# Shaping a nanobody against a tetratricopeptide repeat protein

## The starting design

The starting design is a nanobody (VHH) lying across the helices of its target, a tetratricopeptide repeat-containing protein from Actinomycetes. All structures and binding outcomes here are computed, and none is measured.

Target: MLQRQVGNRYWQAHTWDSLGYAHHRLGQQSEAIRCYHHALALWREAAERYYEATTLTHLGDSHRAAGAPGLAQRAWRRALAVLELLGHPDAAQLRDRLHTAPEGLP

Starting nanobody: QVQLQESGGGTVQPGGSLKLSCSAAPERTSSILNMGWFRQAPGQEREFVAGIRWSDGGAYYADSVKGRFTISRDNAMNAVYLQMNSVKAEDTAVYYCAAQVARRLGGTLSVEQYWGQGTQVTVSS

Here is the predicted structure of the unmutated complex.
Amino acid sequence: MLQRQVGNRYWQAHTWDSLGYAHHRLGQQSEAIRCYHHALALWREAAERYYEATTLTHLGDSHRAAGAPGLAQRAWRRALAVLELLGHPDAAQLRDRLHTAPEGLP
Amino acid sequence: QVQLQESGGGTVQPGGSLKLSCSAAPERTSSILNMGWFRQAPGQEREFVAGIRWSDGGAYYADSVKGRFTISRDNAMNAVYLQMNSVKAEDTAVYYCAAQVARRLGGTLSVEQYWGQGTQVTVSS
């Protein structure tokens, strides 16, 4: 259970993202996904586009690990769209991920 | 209990540089999620300065320090560093190391936040 943290929305949002990653590493993908959605809500309220993209990337990784490659692709494409709008160099790495992990749905 | 040990505080002239260090000794059933720095000037609330996600080393900063401060880590040592450059009088404060640590409780993770005792940074001419 995550308690309210002293004095910072960024600290809170990064905490949700990090907690999601901890769940992901334990194989608890439903819990990870729930945590990432909390982080995304905070990023959107703060209009933090780059951090939104980083959490969307993590969300995609958890969907893939959960056996939902279509949802993974959707999350990664949303992250890429944000990174490309920002002109951020991380876009190149994410494009490569999309090319090597194509959507598995028929 | 996670214990945090800070060092590196002191007096520095405006425009100068200082490096703060903090190490964590986590307990065996816990893992670090984030480490970072907060600061508190006299008569003010403790405020966020910089943080680093432990999973991937991603750094993030308060707007007031972007471009002047750099946070970094030594993952093997459970240590975090704050390089303070181009310091201003407004940076005078007690700087606190903070760590967020996950503990496993049944089917959920609990997050606890720990603080160091603080180290004084004084920017004076």

Numbering is sequential along each chain, not by an antibody scheme. Target W11 is surrounded by binder N34 in CDR1, F38 and F48 in the framework, Y60 in CDR2, and A98, Q100 and Q113 in CDR3. Farther along the helix, binder R53 hydrogen-bonds to target H14, binder L33 rests on target S18, and binder L109 covers target L19, A22, H23 and L26.

Each mutant is built from, and compared with, the best design so far, called the parent.

## L33H/G36R/A59H

L33H/G36R/A59H is predicted to be strongly deleterious, and no reliable pose emerges. In the parent, binder L33 meets target S18, while G36 and A59 graze target W11 and Y51, respectively. Arginine may not fit where glycine sits beside the tryptophan, but its effect cannot be separated from those of the histidines.

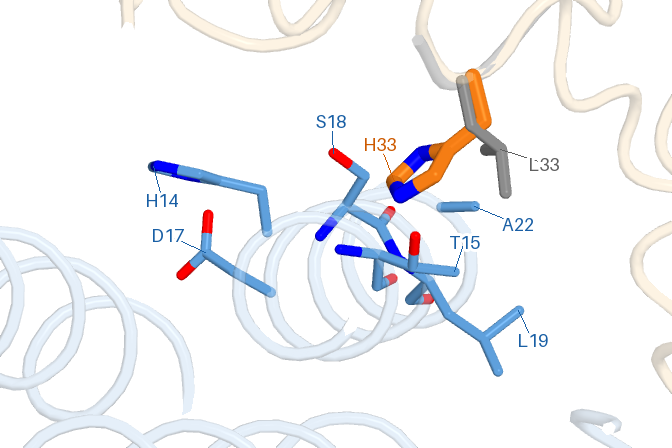
L33H, overlaid on the parent's pose near target T15, S18 and L19, with the old side chain gray, the new one orange and target residues blue. These views use one predicted model apiece and draw its polar contacts as dashes; the text follows the consensus of the predictions, so the two can differ.

## Q100A/A102L

Q100A/A102L is predicted to be beneficial and becomes the parent. Alanine at CDR3 position 100 gives up glutamine's hydrogen bonds to target Q5 and T15 but stays against W11. Binder L102 now brushes target L19 and A22, which binder L109 releases. Less polar side chains may suit this partly hydrophobic surface, though the contacts do not clearly explain the gain.

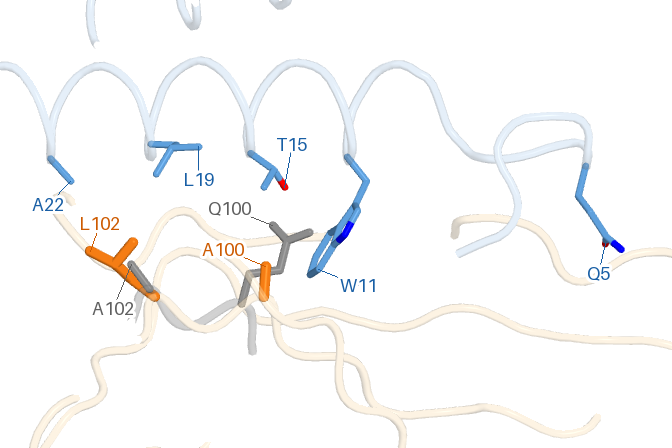
Q100A and A102L with target Q5, W11, T15, L19 and A22.

## L33M/N34R/R104T

The prediction for L33M/N34R/R104T is strongly deleterious, with no dependable pose. Binder N34 in the parent lies against target W11 and hydrogen-bonds to T15, so a long, charged arginine could crowd this site. The other replacements, beside target S18 and L26, may also contribute.

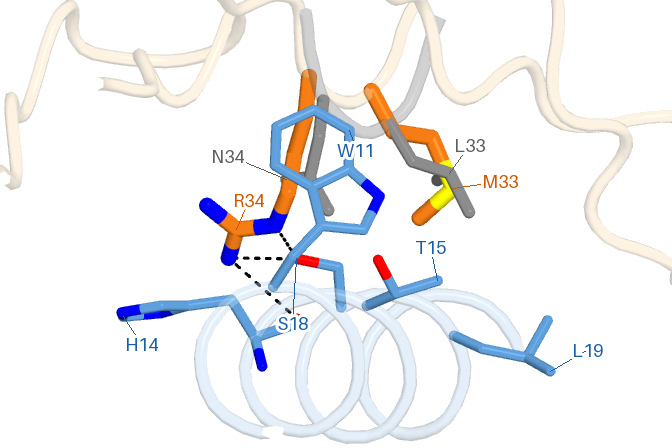
N34R and L33M near target W11, T15 and S18.

## N34G/Y60R

N34G/Y60R is computed to be highly deleterious. Glycine in CDR1 loses the hydrogen bond to target T15 and hardly reaches W11. Arginine in CDR2 keeps contact with target H14 but loses tyrosine's contacts with Y10 and W11. Both replacements take packing away from the tryptophan, a likely cause of the decline.

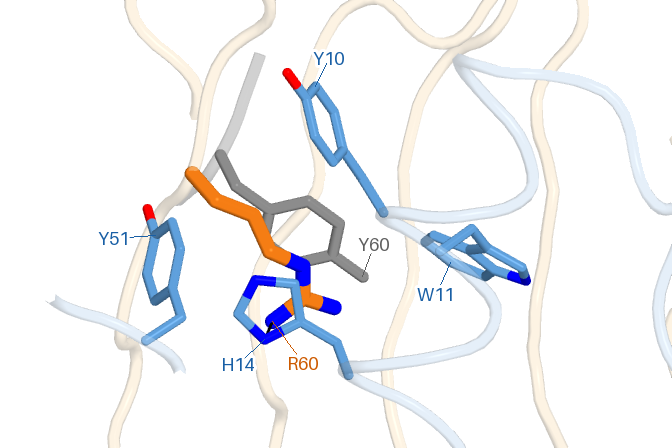
Y60R among target Y10, W11, H14 and Y51.

## N34D/R53Y/S55R

N34D/R53Y/S55R is predicted to be beneficial, and all three replacements are carried forward. Binder D34 sits against target W11 and T15, hydrogen-bonding to S18 instead of T15. Tyrosine at 53 preserves the hydrogen bond to target H14 and adds packing against it.

Where binder S55 has no stable contact, R55 forms a salt bridge with target D17, hydrogen-bonds to S18 and lies against Y21. Moving the arginine plausibly improves charge pairing, although no single replacement can take the credit.

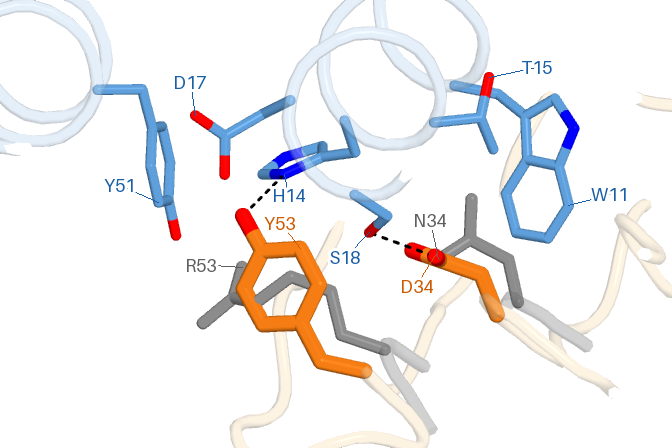
N34D and R53Y beside target W11, H14, T15 and S18.

## L33I/D34E/Y53A

A deleterious effect is predicted for L33I/D34E/Y53A. Isoleucine trades target L19 for T15, and the longer glutamate hydrogen-bonds to T15 in place of S18. Alanine scarcely reaches target H14, and binder R55 loses its bond to target S18. These losses appear to outweigh the new contacts.

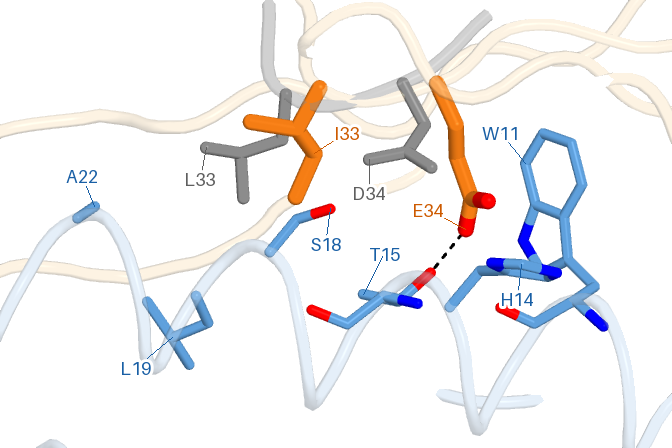
D34E and L33I with target W11, H14, T15, S18 and L19.

## Y53S/A59V/Y60L

Y53S/A59V/Y60L, all in CDR2, is predicted to be strongly deleterious. Serine loses the hydrogen bond to target H14, while leucine leaves target W11 and H14 for Y10, W43 and Y51. Binder V59 adds a backbone hydrogen bond to target Y51, but these gains seem a poor exchange for the tyrosine rings.

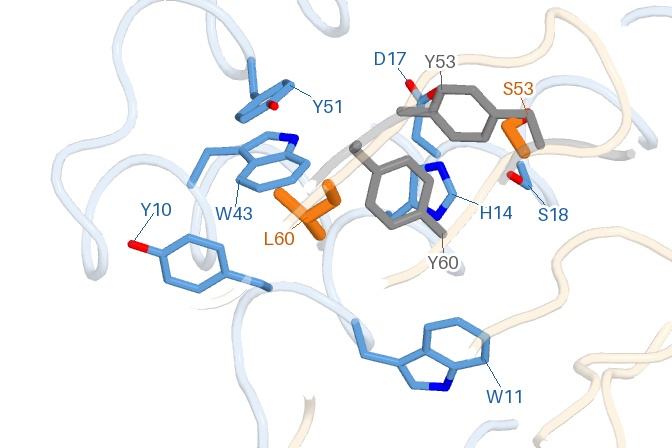
Y60L and Y53S near target Y10, W11, H14, W43 and Y51.

## Y60L/V111E

Y60L/V111E is deleterious in the prediction. Leucine again leaves target W11 and meets W43 and Y51, and binder Y53 loses its hydrogen bond to target H14. In CDR3, glutamate only skims target L19, against which valine packs. The repeated shift suggests that leucine cannot fill tyrosine's role beside W11.

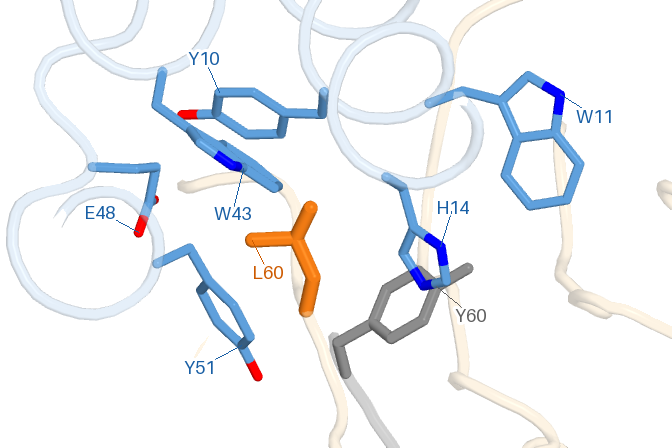
Y60L with target Y10, W11, H14, W43 and Y51.

## G36S/A99D

G36S/A99D is predicted to be highly deleterious. Both binder positions lie at the edge of target W11, and serine now presses against it. The pose shifts, and binder Q113 loses its hydrogen bond to that tryptophan. Added bulk or a poorly solvated charge beside the ring could be responsible.

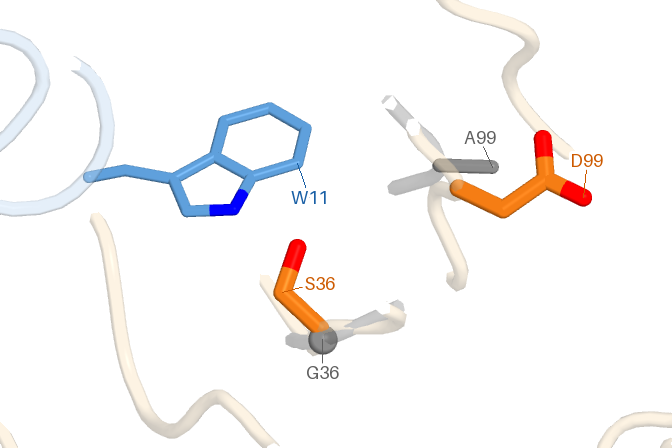
G36S and A99D beside target W11.

## R55W/A59R

For R55W/A59R, the predicted effect is strongly deleterious. Tryptophan retains packing on target Y21 but loses the salt bridge to D17 and the hydrogen bond to S18. The new arginine at binder position 59 finds no lasting partner, suggesting that positive charge in CDR2 needs precise placement to help.

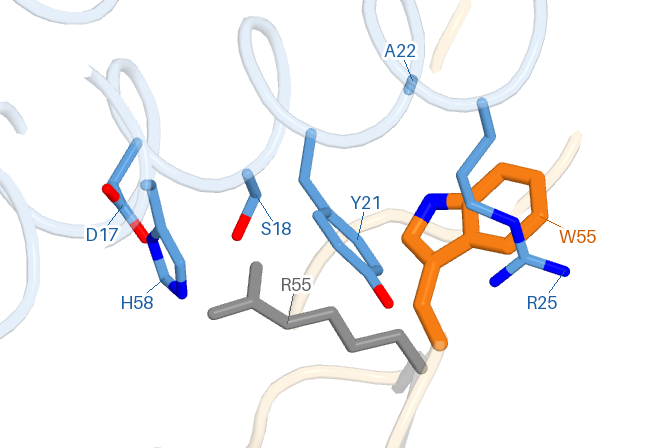
R55W near target D17, S18 and Y21.

## D34P/Y53D/A59T

D34P/Y53D/A59T is modelled as severely deleterious. Proline still touches target W11 but has no polar side chain to bond with S18, and aspartate loses tyrosine's hydrogen bond to target H14. A backbone bond from binder T59 to target Y51 and broader packing by binder L109 apparently cannot compensate.

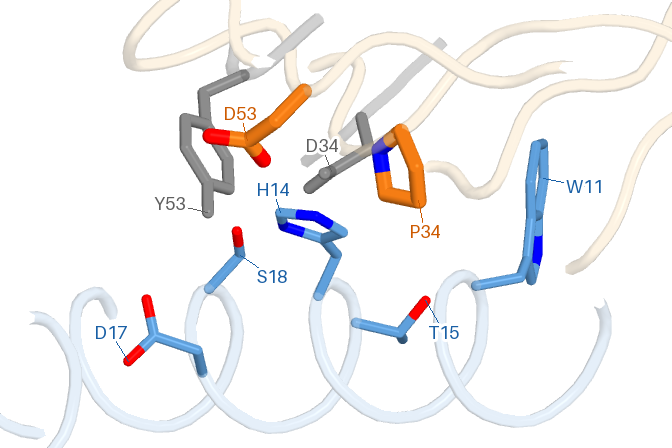
D34P and Y53D with target W11, H14, D17 and S18.

## S110E/V111S

S110E/V111S is predicted to be beneficial and takes over as the parent. Binder S110 has no consistent partner, whereas glutamate reaches target R34 to form a salt bridge. Serine at 111 loosens the contact with target L19, and binder L109 gains a backbone hydrogen bond to target H23. The new polar interactions plausibly outweigh the lost packing, though neither replacement is tested alone.

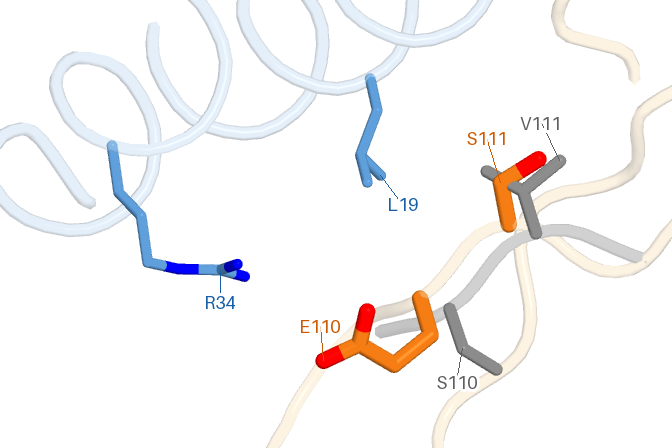
V111S and S110E with target L19 and R34.

## L109F/Q113D

L109F/Q113D is predicted to be about neutral, so the parent stays. Phenylalanine keeps the backbone bond to target H23 while moving its packing from H23 to L26. Aspartate keeps the hydrogen bond to target W11, although neither it nor binder Y60 now packs against that ring. Preserved hydrogen bonding may explain the tolerance.

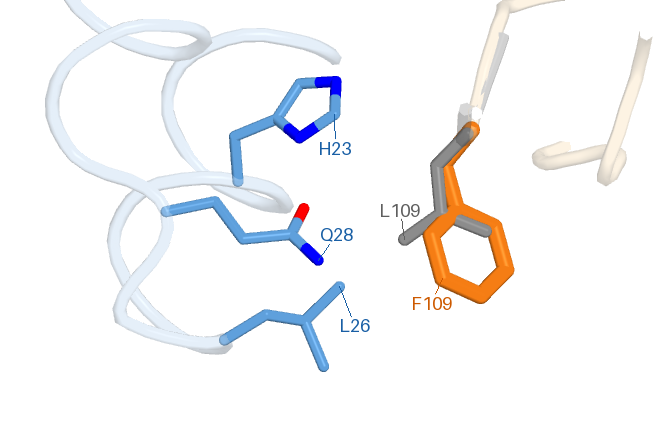
L109F beside target H23, L26 and Q28.

## L33H/Y60N

A strongly deleterious outcome is predicted for L33H/Y60N. Histidine exchanges target L19 for T15. Asparagine hydrogen-bonds to target H14 but abandons Y10 and W11, and binder Y53 and L109 lose their bonds to target H14 and H23. Binder D63 also approaches the like-charged target E48. A small amide seems unable to replace the aromatic surface at 60.

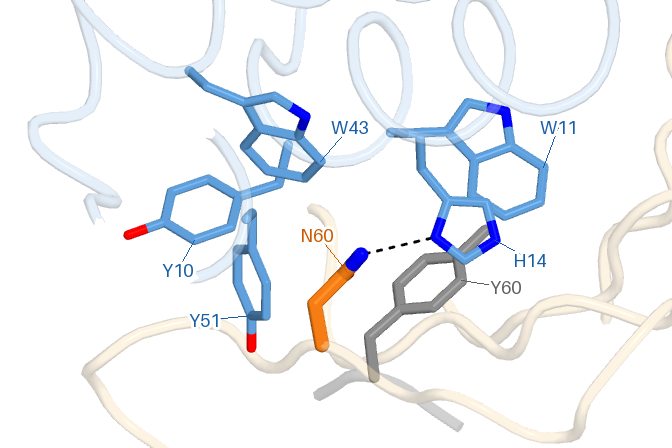
Y60N among target Y10, W11, H14 and Y51.

## D34G/L109F/E112Y

D34G/L109F/E112Y is predicted to be highly deleterious, and its placement on the target is uncertain. L109F is tolerated in an earlier mutant, and binder E112 has no stable target contact. Suspicion therefore falls on D34G, which removes a side chain facing target W11, T15 and S18, though E112Y is not excluded.

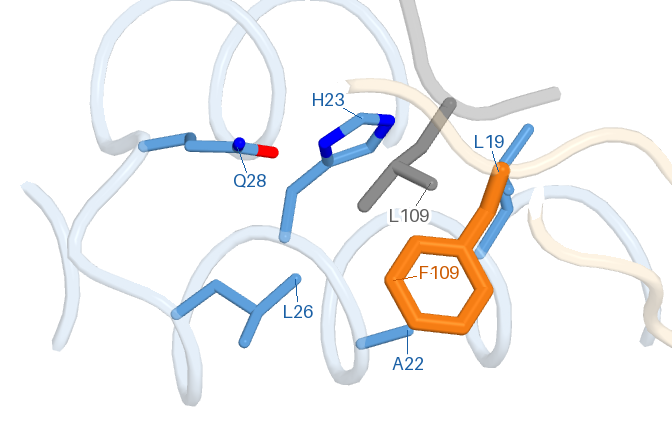
L109F near target A22, H23 and L26.

## G36T/G51A/L109M

The computed effect of G36T/G51A/L109M is strongly deleterious, with no trustworthy pose to inspect. Binder G36 and G51 both border target W11 in the parent, so added side chains may fill space the ring needs. The contribution of methionine, replacing the leucine against target H23, is unknown.

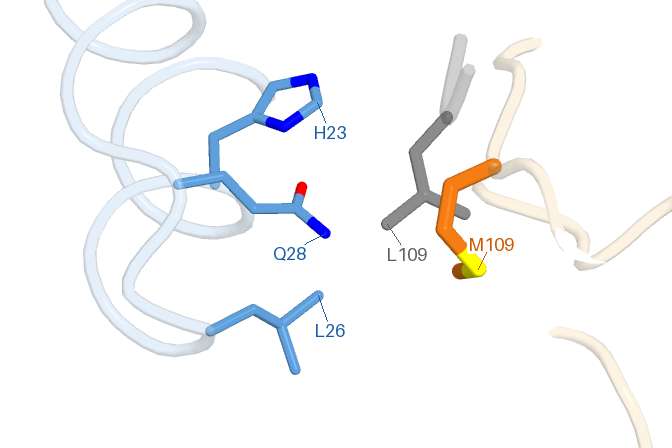
L109M, overlaid on the parent's pose, with target H23, L26 and Q28.

## Y53E/L109A

Y53E/L109A is predicted to be deleterious. Glutamate still hydrogen-bonds to target H14, but loses tyrosine's packing and brings negative charge close to target D17. Alanine makes only glancing contact with target H23, and the backbone bond disappears. Repulsion and reduced packing may both matter.

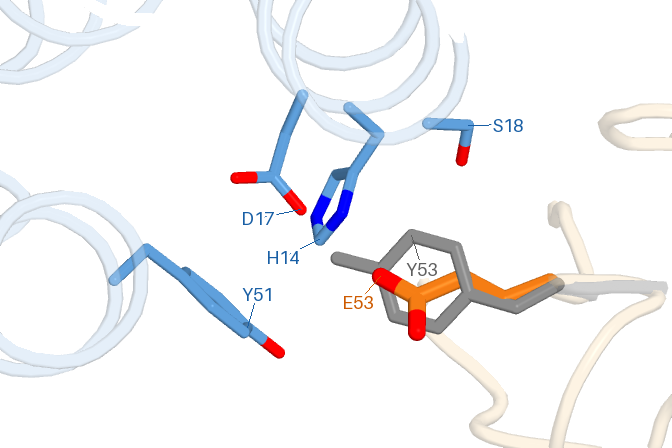
Y53E near target H14, D17 and S18.

## The best design

The best design carries N34D/R53Y/S55R/Q100A/A102L/S110E/V111S. It is predicted to be far better than the start, and its interface is modelled with confidence.

Final nanobody: QVQLQESGGGTVQPGGSLKLSCSAAPERTSSILDMGWFRQAPGQEREFVAGIYWRDGGAYYADSVKGRFTISRDNAMNAVYLQMNSVKAEDTAVYYCAAAVLRRLGGTLESEQYWGQGTQVTVSS

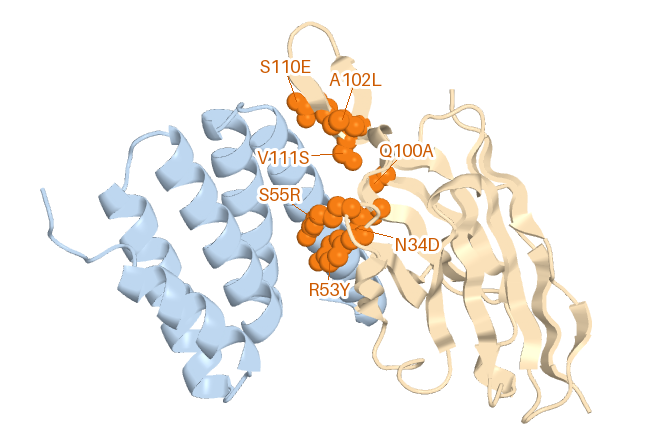
The whole final complex, with the target pale blue, the binder pale orange and side chains that differ from the start as orange spheres.

## What this target wants from a binder

The predictions favor a close-fitting pocket for target W11, lined by binder D34, F38, F48, Y60, A98 and Q113. They favor an aromatic side chain at 60, a hydrogen-bond acceptor at 113, and small residues at binder positions 36, 51 and 99.

Along the helix, they favor a short polar side chain at binder 34 for target T15 and S18, tyrosine at 53 for target H14, and arginine at 55 for target D17. Binder leucines 33, 102 and 109 cover the stretch from target S18 to H23, alanine suffices at 100, and glutamate at 110 pairs with target R34.

The predictions argue against crowding target W11, removing the rings at binder 53 and 60, putting glycine, proline or a long side chain at binder 34, or placing an acid near target D17. Extra contacts with target Y51 do not rescue the mutants that make them. Because every mutant combines replacements, these position-by-position preferences remain inferences.